A minibinder on the open strand and tyrosine face of an ACT domain

The most distinctive residue of this site is a tyrosine, standing on a strand of the target among small and greasy neighbours. It offers a binder both an aromatic ring to rest against and a hydroxyl to bond with. The target is an ACT domain-containing protein from Actinomycetota; domains of this family often sense small molecules and regulate enzymes.

Target sequence: MSGPRGEARITNIDGHDIDVPPANHMLVVHNDDQPGQIGFVGTVLGDAGVNINDMHVGRSDKGATMVLAIGSPVPPEVLDRLRAADGILSVYALTG

The binder is a minibinder of 76 residues, which began as follows.

Starting binder sequence: HIIKHKGYIIYASLEKDKDGTVRASITLEAPKSKESKKEPYTMLLLNFINRFLLSKDKSPEKFYKEIEEFVRKNIQ

Structure prediction before any mutation:
Amino acid sequence: MSGPRGEARITNIDGHDIDVPPANHMLVVHNDDQPGQIGFVGTVLGDAGVNINDMHVGRSDKGATMVLAIGSPVPPEVLDRLRAADGILSVYALTG
Amino acid sequence: HIIKHKGYIIYASLEKDKDGTVRASITLEAPKSKESKKEPYTMLLLNFINRFLLSKDKSPEKFYKEIEEFVRKNIQ
Repeated sequence: MSGPRGEARITNIDGHDIDVPPANHMLVVHNDDQPGQIGFVGTVLGDAGVNINDMHVGRSDKGATMVLAIGSPVPPEVLDRLRAADGILSVYALTG
Repeated sequence: HIIKHKGYIIYASLEKDKDGTVRASITLEAPKSKESKKEPYTMLLLNFINRFLLSKDKSPEKFYKEIEEFVRKNIQ
């Protein structure tokens, strides 16, 4: 039971071409685009019981931005863990 | 649509495709003295767009009115 998807898309954030539906919970992760960063973020969220419903990665010569539609809010301590990790530049939790 | 406010320039668009799909984009340019605000304010505007697209009334006219009001109130 999800809100309407496919009727609305966020298609550009700060010059990054993306294609994500709006979501009640979103996580935006700016990172250094090193191998394993997607896997690391996915593992941390999975261990915390946070389901990833959709994900898009926008890449540039300055790094990468992950935009994730997630099923539940990320606990503050999990956000802190992500922010402290090597190669993670910033993490923003958004609520609709 | 272009909003100029306190040295920032915000480029925002909301367009409806032939099939009724609504597509939104946002770019923020910060003045050099406020470059550290670019990323957090971009996320604030993304959150606004996300909430707008979850709402029932997604008209472009409403979007442009509301995002301009939001920027003037919340971007410093």

That tyrosine is Tyr92 of the target, and the starting design approached it with a helix. Glu39 of the binder hydrogen-bonded to Ser90 and Tyr92, Met43 lay against Tyr92 and Val28, and Leu46 reached Ile10, Ile13 and Leu94. Further along, Asn50, Leu53 and Leu54 covered the region around Pro22. Beside the helix, binder strand residues 22 to 26 paired through their backbone with target residues 7 to 14, extending the target's sheet. No molecule described here was made or tested: the structures, and every effect on binding, are computed predictions.

The first step combined two helix substitutions, E39Y + L54H. The pair ranked worse than the starting design, which stayed the working design. Glu39 had bonded to Ser90 and Tyr92; Tyr39 gave up both bonds and rested on His30 and Tyr92 instead. His54 kept Leu54's contacts with Pro22, Ala23 and Gly96 and added a hydrogen bond to Asn24. The lost bonds at position 39 may explain the result, but the two changes were not separated.

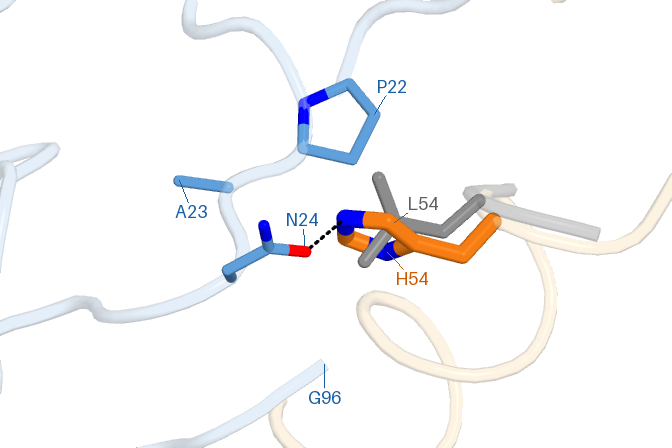
L54H in close-up, with the old side chain gray, the new one orange, and target residues Pro22, Ala23, Asn24 and Gly96 blue. Throughout, dashed lines are the polar contacts of just the one model drawn; the text goes by what most predictions agree on, which may be fewer bonds.

Next came Y41N, also on the helix. It ranked about the same, and the working design was left unchanged. Neither Tyr41 nor Asn41 made a steady contact with the target, so swapping a large aromatic side chain for a small polar one had little at the interface to disturb.

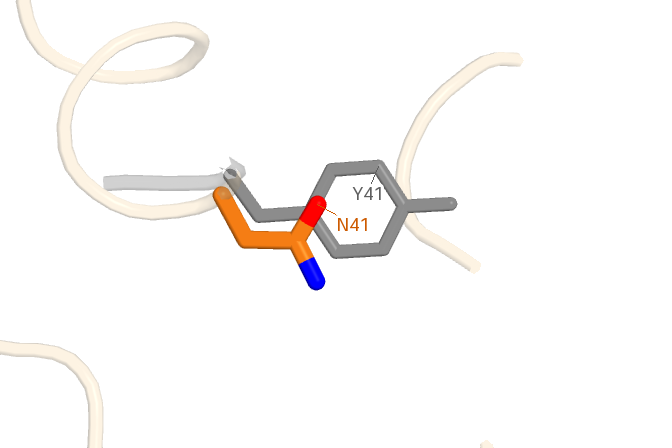
Y41N in close-up, where no target residue is close enough to be drawn.

The following step was R51F, towards the far end of the helix. It ranked better, and Phe51 was carried forward. Arg51 had rested only on Gly96 of the target, whereas Phe51 spread across Asn24, Leu94, Thr95 and Gly96. Nearby, the binder's Asn47 gained a hydrogen bond to the backbone of Gly96, while Asn50 lost its contact with Met26. The likely gain was the broader nonpolar contact of the aromatic ring.

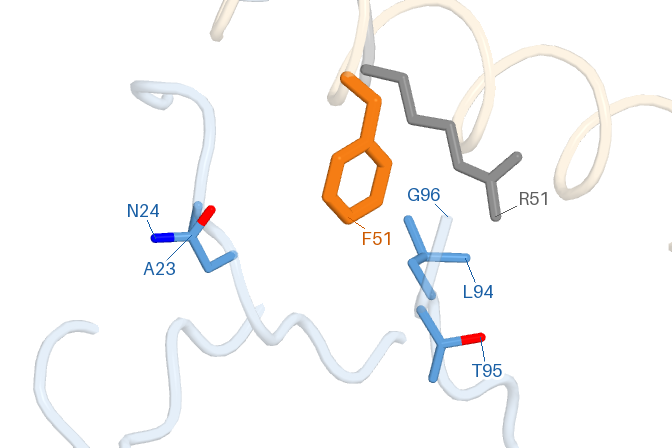
R51F in close-up, with target residues Asn24, Leu94, Thr95 and Gly96 among those drawn.

L28H was then tried on the binder's strand, and it ranked worse than the working design, so Leu28 stayed. Leu28 had only grazed Asp14 of the target. His28 bonded to Asp14 through both its side chain and its backbone, which looks like an improvement in isolation. Elsewhere, however, Lys38 lost its salt bridge with the same aspartate, and Glu39 exchanged its bonds to Ser90 and Tyr92 for one to His30. The new polar contacts probably did not repay those losses.

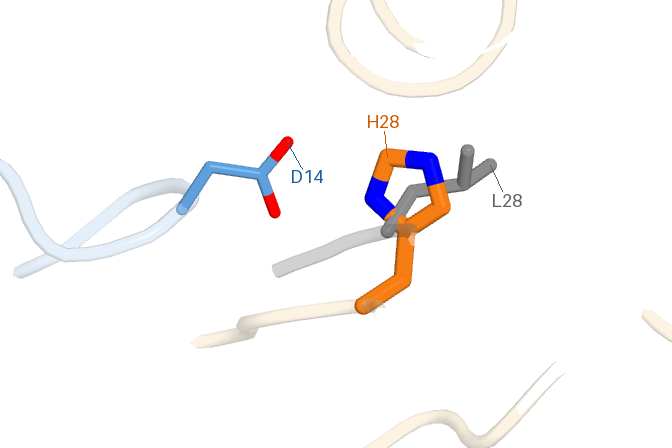
L28H in close-up beside target residue Asp14.

The next step joined three substitutions, T21I + R23Q + P40A. Together they ranked about the same, and none was adopted. Ile21 kept Thr21's contact with Glu7 and also reached Arg9. Gln23 still lay against Thr11, as Arg23 had, and position 40 touched Tyr92 only lightly with either residue. With the contacts so little altered, a flat result is unsurprising, though small opposing effects could be hidden in the set.

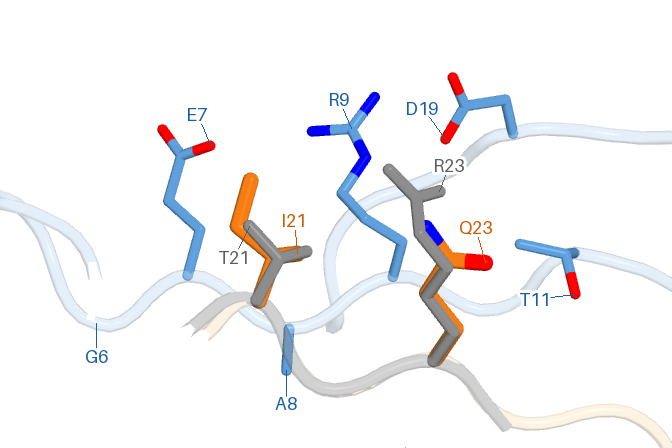
T21I and R23Q in close-up, with target residues Glu7, Ala8, Arg9 and Thr11 among those drawn.

K58R, in a binder loop, followed. It ranked about the same and was not kept. Lys58 had rested on Ala8 of the target; Arg58 left that residue and hydrogen-bonded to the backbone of Gly6. The positive charge was preserved, and one modest contact seems to have stood in for another.

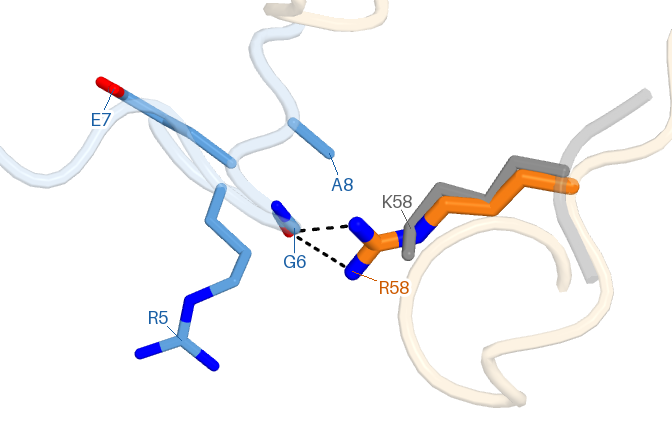
K58R in close-up, with target residues Gly6, Glu7 and Ala8 among those drawn.

The pair V22T + E39G came next, one change on the strand and one on the helix. It ranked worse, and the working design stood. Thr22 preserved the backbone pairing with Glu7 and Arg9 and added a contact with Ala8. Gly39 had no steady contact at all, where Glu39 had rested on His30 and Tyr92 and bonded to Ser90 and Tyr92. Asn47 also let go of Gly96. Glycine has no side chain to replace what glutamate did, which makes E39G the more likely cause, although the pair was not split.

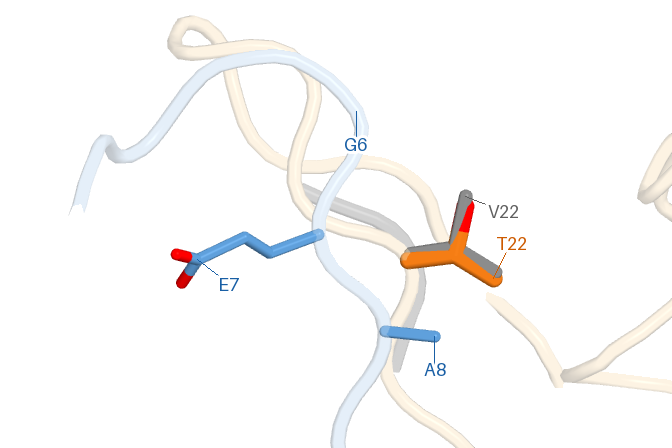
V22T in close-up, with target residues Gly6, Glu7 and Ala8.

Another helix set was then tried: P40A + L46I + N50E. It ranked far worse, and the working design was retained. The model could not place this variant reliably on the target, so it has no new contacts worth reading. Before the change, Leu46 had filled the space by Ile10, Ile13 and Leu94, and Asn50 had rested on Pro22 while bonding to the backbone of Ala23. P40A had also been part of the earlier set that changed little, so suspicion falls on the other two, but nothing here divides the blame between them.

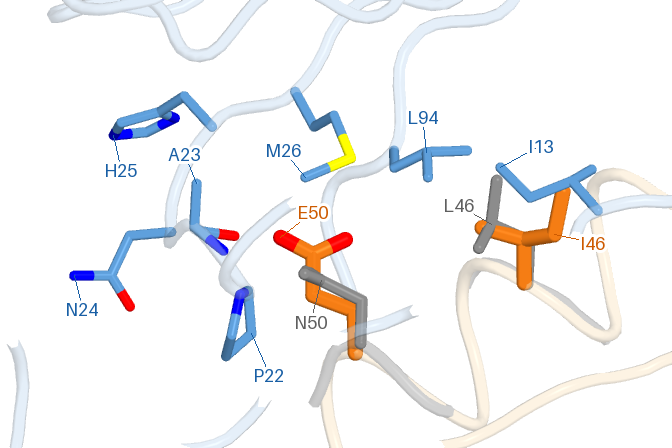
L46I and N50E in close-up, with the variant laid onto the earlier design's pose near target residues Ile13, Pro22, Ala23 and Leu94.

T27S + M43E was the next step, on the strand and the helix respectively. The pair ranked far better, and both substitutions entered the working design. Ser27 rested on Asp14 just as Thr27 had. Met43 had made only nonpolar contacts, with Val28 and Tyr92. Glu43 kept Tyr92, formed a salt bridge with Arg83 of the target and hydrogen-bonded to the backbone of Ala93. Asn47 now also bonded to the backbone of Ala93, while Glu39 lost its bond to Tyr92. Pairing a negative side chain with Arg83 is the most plausible source of the gain, though T27S was never tested alone.

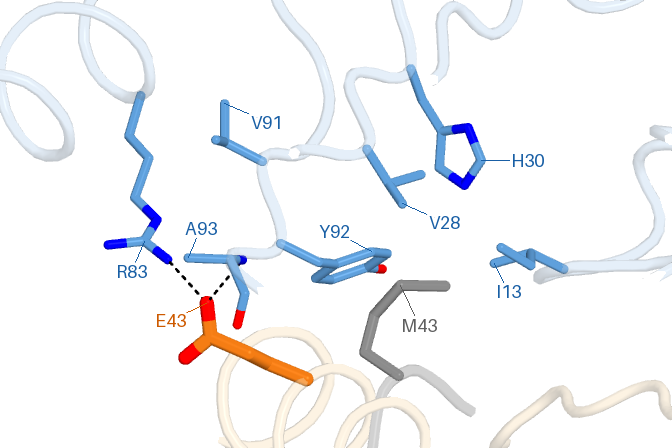
M43E in close-up, with target residues Val28, Arg83, Tyr92 and Ala93 among those drawn.

On this new background, A24R was tried in the middle of the binder's strand. It ranked far worse, so Ala24 remained. Ala24 had paired through its backbone with Arg9 and Thr11. With arginine there the whole pose shifted: residue 24 paired with Glu7 and Arg9 instead, Val22 lost its pairing with Arg9, and Ile26 lost its pairing with Asn12. The much larger side chain probably did not fit where the small alanine had been.

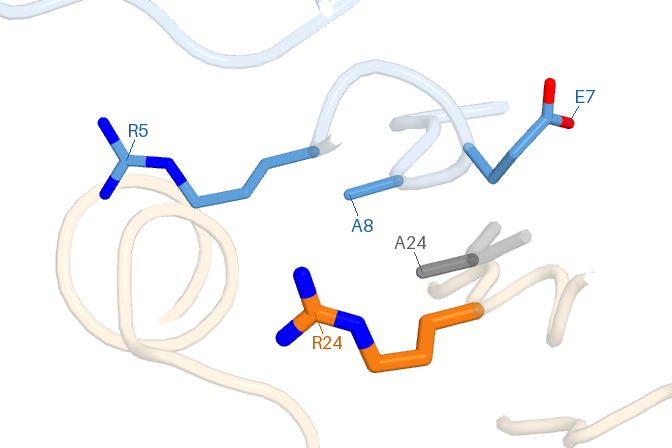
A24R in close-up, with the old binder laid onto the new pose beside target residues Arg5, Glu7 and Ala8.

E39D was a single substitution that kept the charge and shortened the side chain. It ranked far worse, and Glu39 stayed. In the working design Glu39 was modelled in a salt bridge with Arg83, resting on Ser90 and Tyr92 and bonded to the backbone of Val91. With Asp39 the prediction gave no dependable placement for the binder. Since the charge was the same, the likely problem is reach.

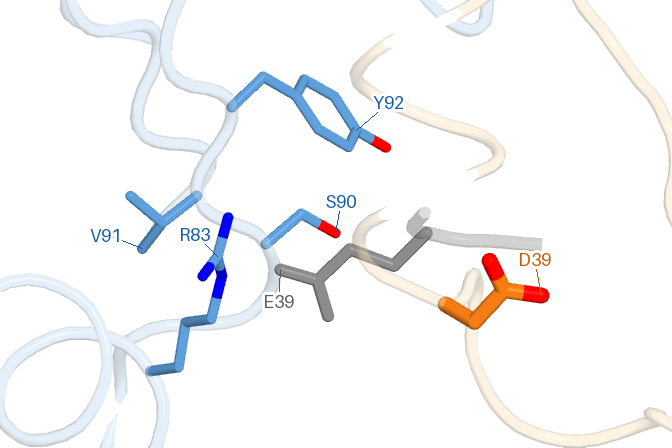
E39D in close-up, with the variant laid onto the earlier design's pose near target residues Arg83, Ser90, Val91 and Tyr92.

Three substitutions followed together: T21I + A24Y + E43D. The set ranked far worse and was dropped; again no trustworthy docked position emerged. Thr21 had bonded to the backbone of Gly6, Ala24 had held the strand pairing with Arg9 and Thr11, and Glu43 had bridged to Arg83. A bulky residue at 24 and a shorter acid at 43 are both reasonable suspects, but the set cannot tell them apart.

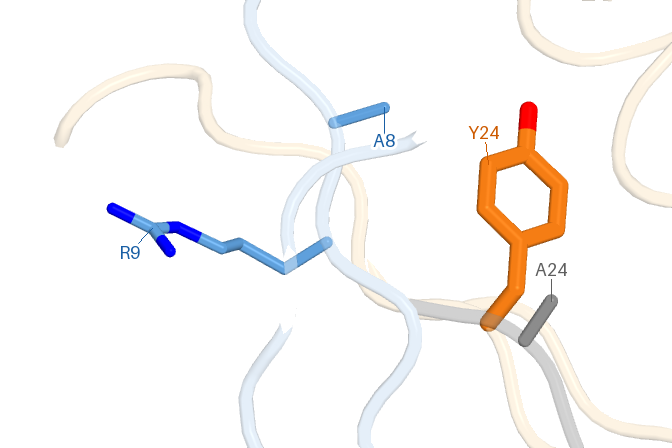
A24Y in close-up, with target residues Ala8 and Arg9.

N47H was tried alone on the helix. It ranked worse, and Asn47 was kept. Asn47 had bonded to the backbone of both Ala93 and Thr95 while resting on Leu94. His47 held on to Leu94 and Thr95 but lost Ala93. Around it, Asn50 lost a bond to the backbone of Thr95, although Phe51 gained contact with Thr95 and Gly96. The lost backbone bonds probably outweighed that gain.

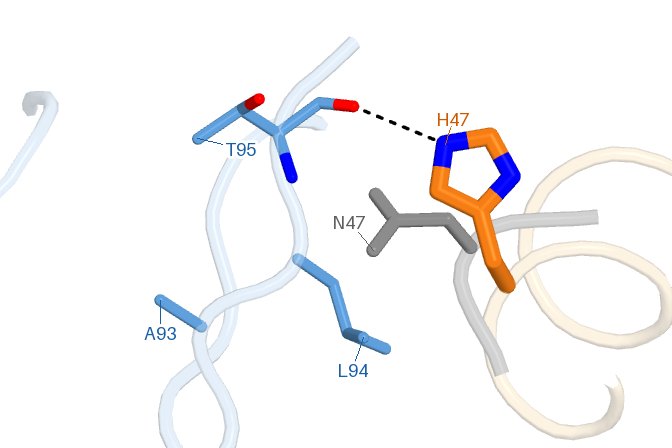
N47H in close-up, with target residues Ala93, Leu94 and Thr95.

The next step was A12N + E15K + F51R, which returned position 51 to its original residue. The trio ranked better, and all three changes were carried forward. Neither position 12 nor position 15 had a steady target contact before or after. By this stage Phe51 was only skimming Gly96, having lost the broad contact it first made. Arg51 rested on Gly96 and bonded to both the side chain and the backbone of Thr95. Those polar contacts may account for the gain, but the two distant substitutions cannot be ruled out as contributors.

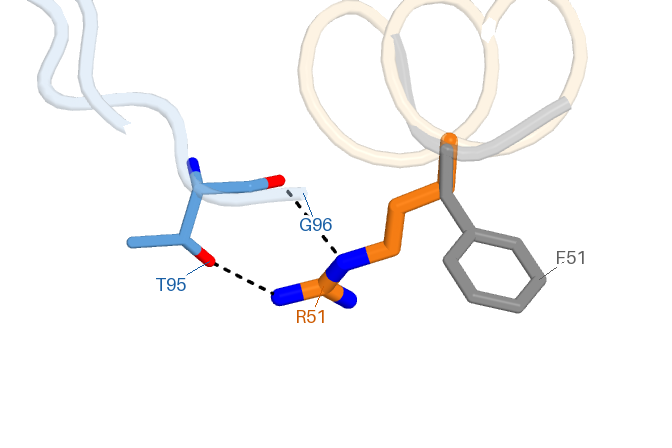
F51R in close-up, with target residues Thr95 and Gly96.

L46F + R51L + K58L then put three nonpolar residues in place together. The set ranked far worse and was not adopted. Phe46 reached Ile10 and Val28 but lost Tyr92, Leu51 kept Gly96 without either bond to Thr95, and Leu58 barely met Gly6 and Ala8. Asn50 also lost its bond to the backbone of Thr95, while Arg23 gained a salt bridge with Asp19. The lost polar contacts around Thr95 may have mattered most, but the changes were not separated.

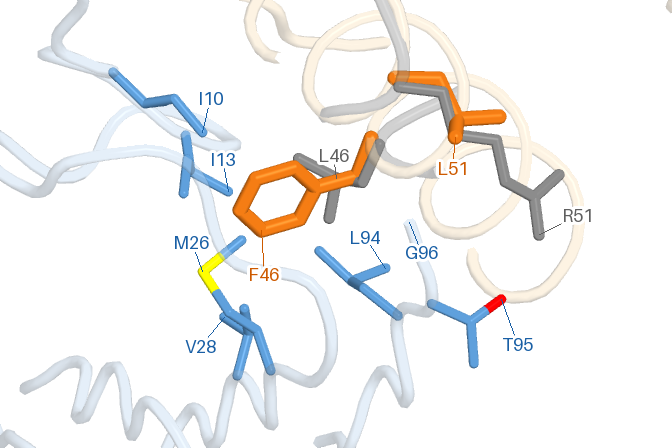
L46F and R51L in close-up, with target residues Ile10, Val28, Leu94 and Thr95 among those drawn.

G20S was tried at the start of the binder's strand. It ranked about the same, and Gly20 was kept. Glycine had lightly touched Gly6 and Glu7; serine lightly touched Glu7 alone. So slight a contact gave the substitution little to change.

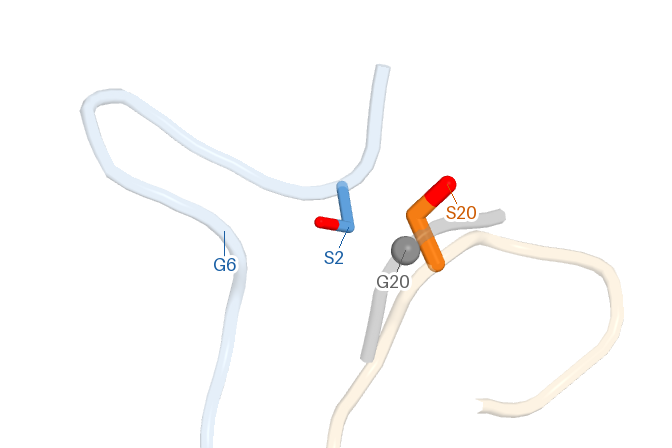
G20S in close-up, with target residues Ser2 and Gly6.

The best design overall was therefore the one carrying A12N + E15K + T27S + M43E relative to the start, with Arg51 restored. It ranked far better than the starting design, and its predicted interface is confident.

Final binder sequence: HIIKHKGYIIYNSLKKDKDGTVRASISLEAPKSKESKKEPYTELLLNFINRFLLSKDKSPEKFYKEIEEFVRKNIQ

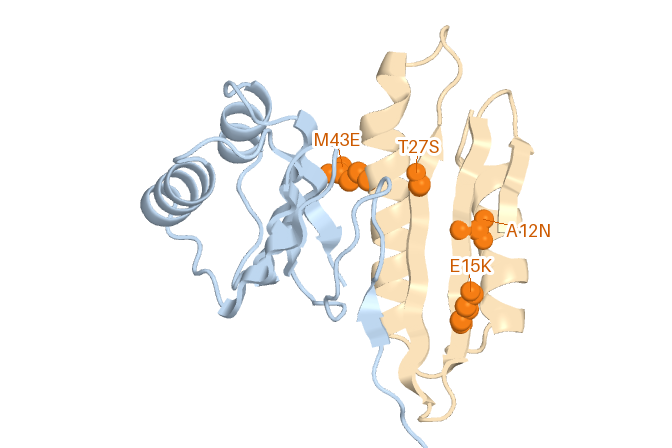
The whole final complex, with the target pale blue, the binder pale orange, and the side chains that differ from the start shown as orange spheres.

What the predictions favor is a strand and a helix working together. The strand should keep its backbone pairing with target residues 7 to 14, with a small residue at position 24: arginine there was strongly unfavorable on its own, and tyrosine appeared in a set that failed. Position 28 is better left as leucine than changed to histidine. Positions 20, 21 and 23 looked more forgiving, the last two only as part of a set.

On the helix, the predictions favor acids long enough to work around Arg83 and Tyr92. Glutamate at 39 is the better supported, since aspartate alone ranked far worse and tyrosine and glycine each sat in a losing pair. Glutamate at 43 came with a large gain, shared with T27S. Asparagine suits 47, where it bonds to the target's backbone and histidine did less well. Leucine at 46 and asparagine at 50 are sensible to keep, though their replacements were tested only in sets.

Position 51 depends on its surroundings: phenylalanine helped when it lay broadly on the target, and arginine looked better later, when it could bond to Thr95. At 58, lysine and arginine were interchangeable, and leucine was tried only in a failing set. The things to avoid are bulk at 24, a shortened acid at 39, and trading the helix's polar contacts for greasy ones without checking what is lost. The contacts do not show whether A12N and E15K help at all.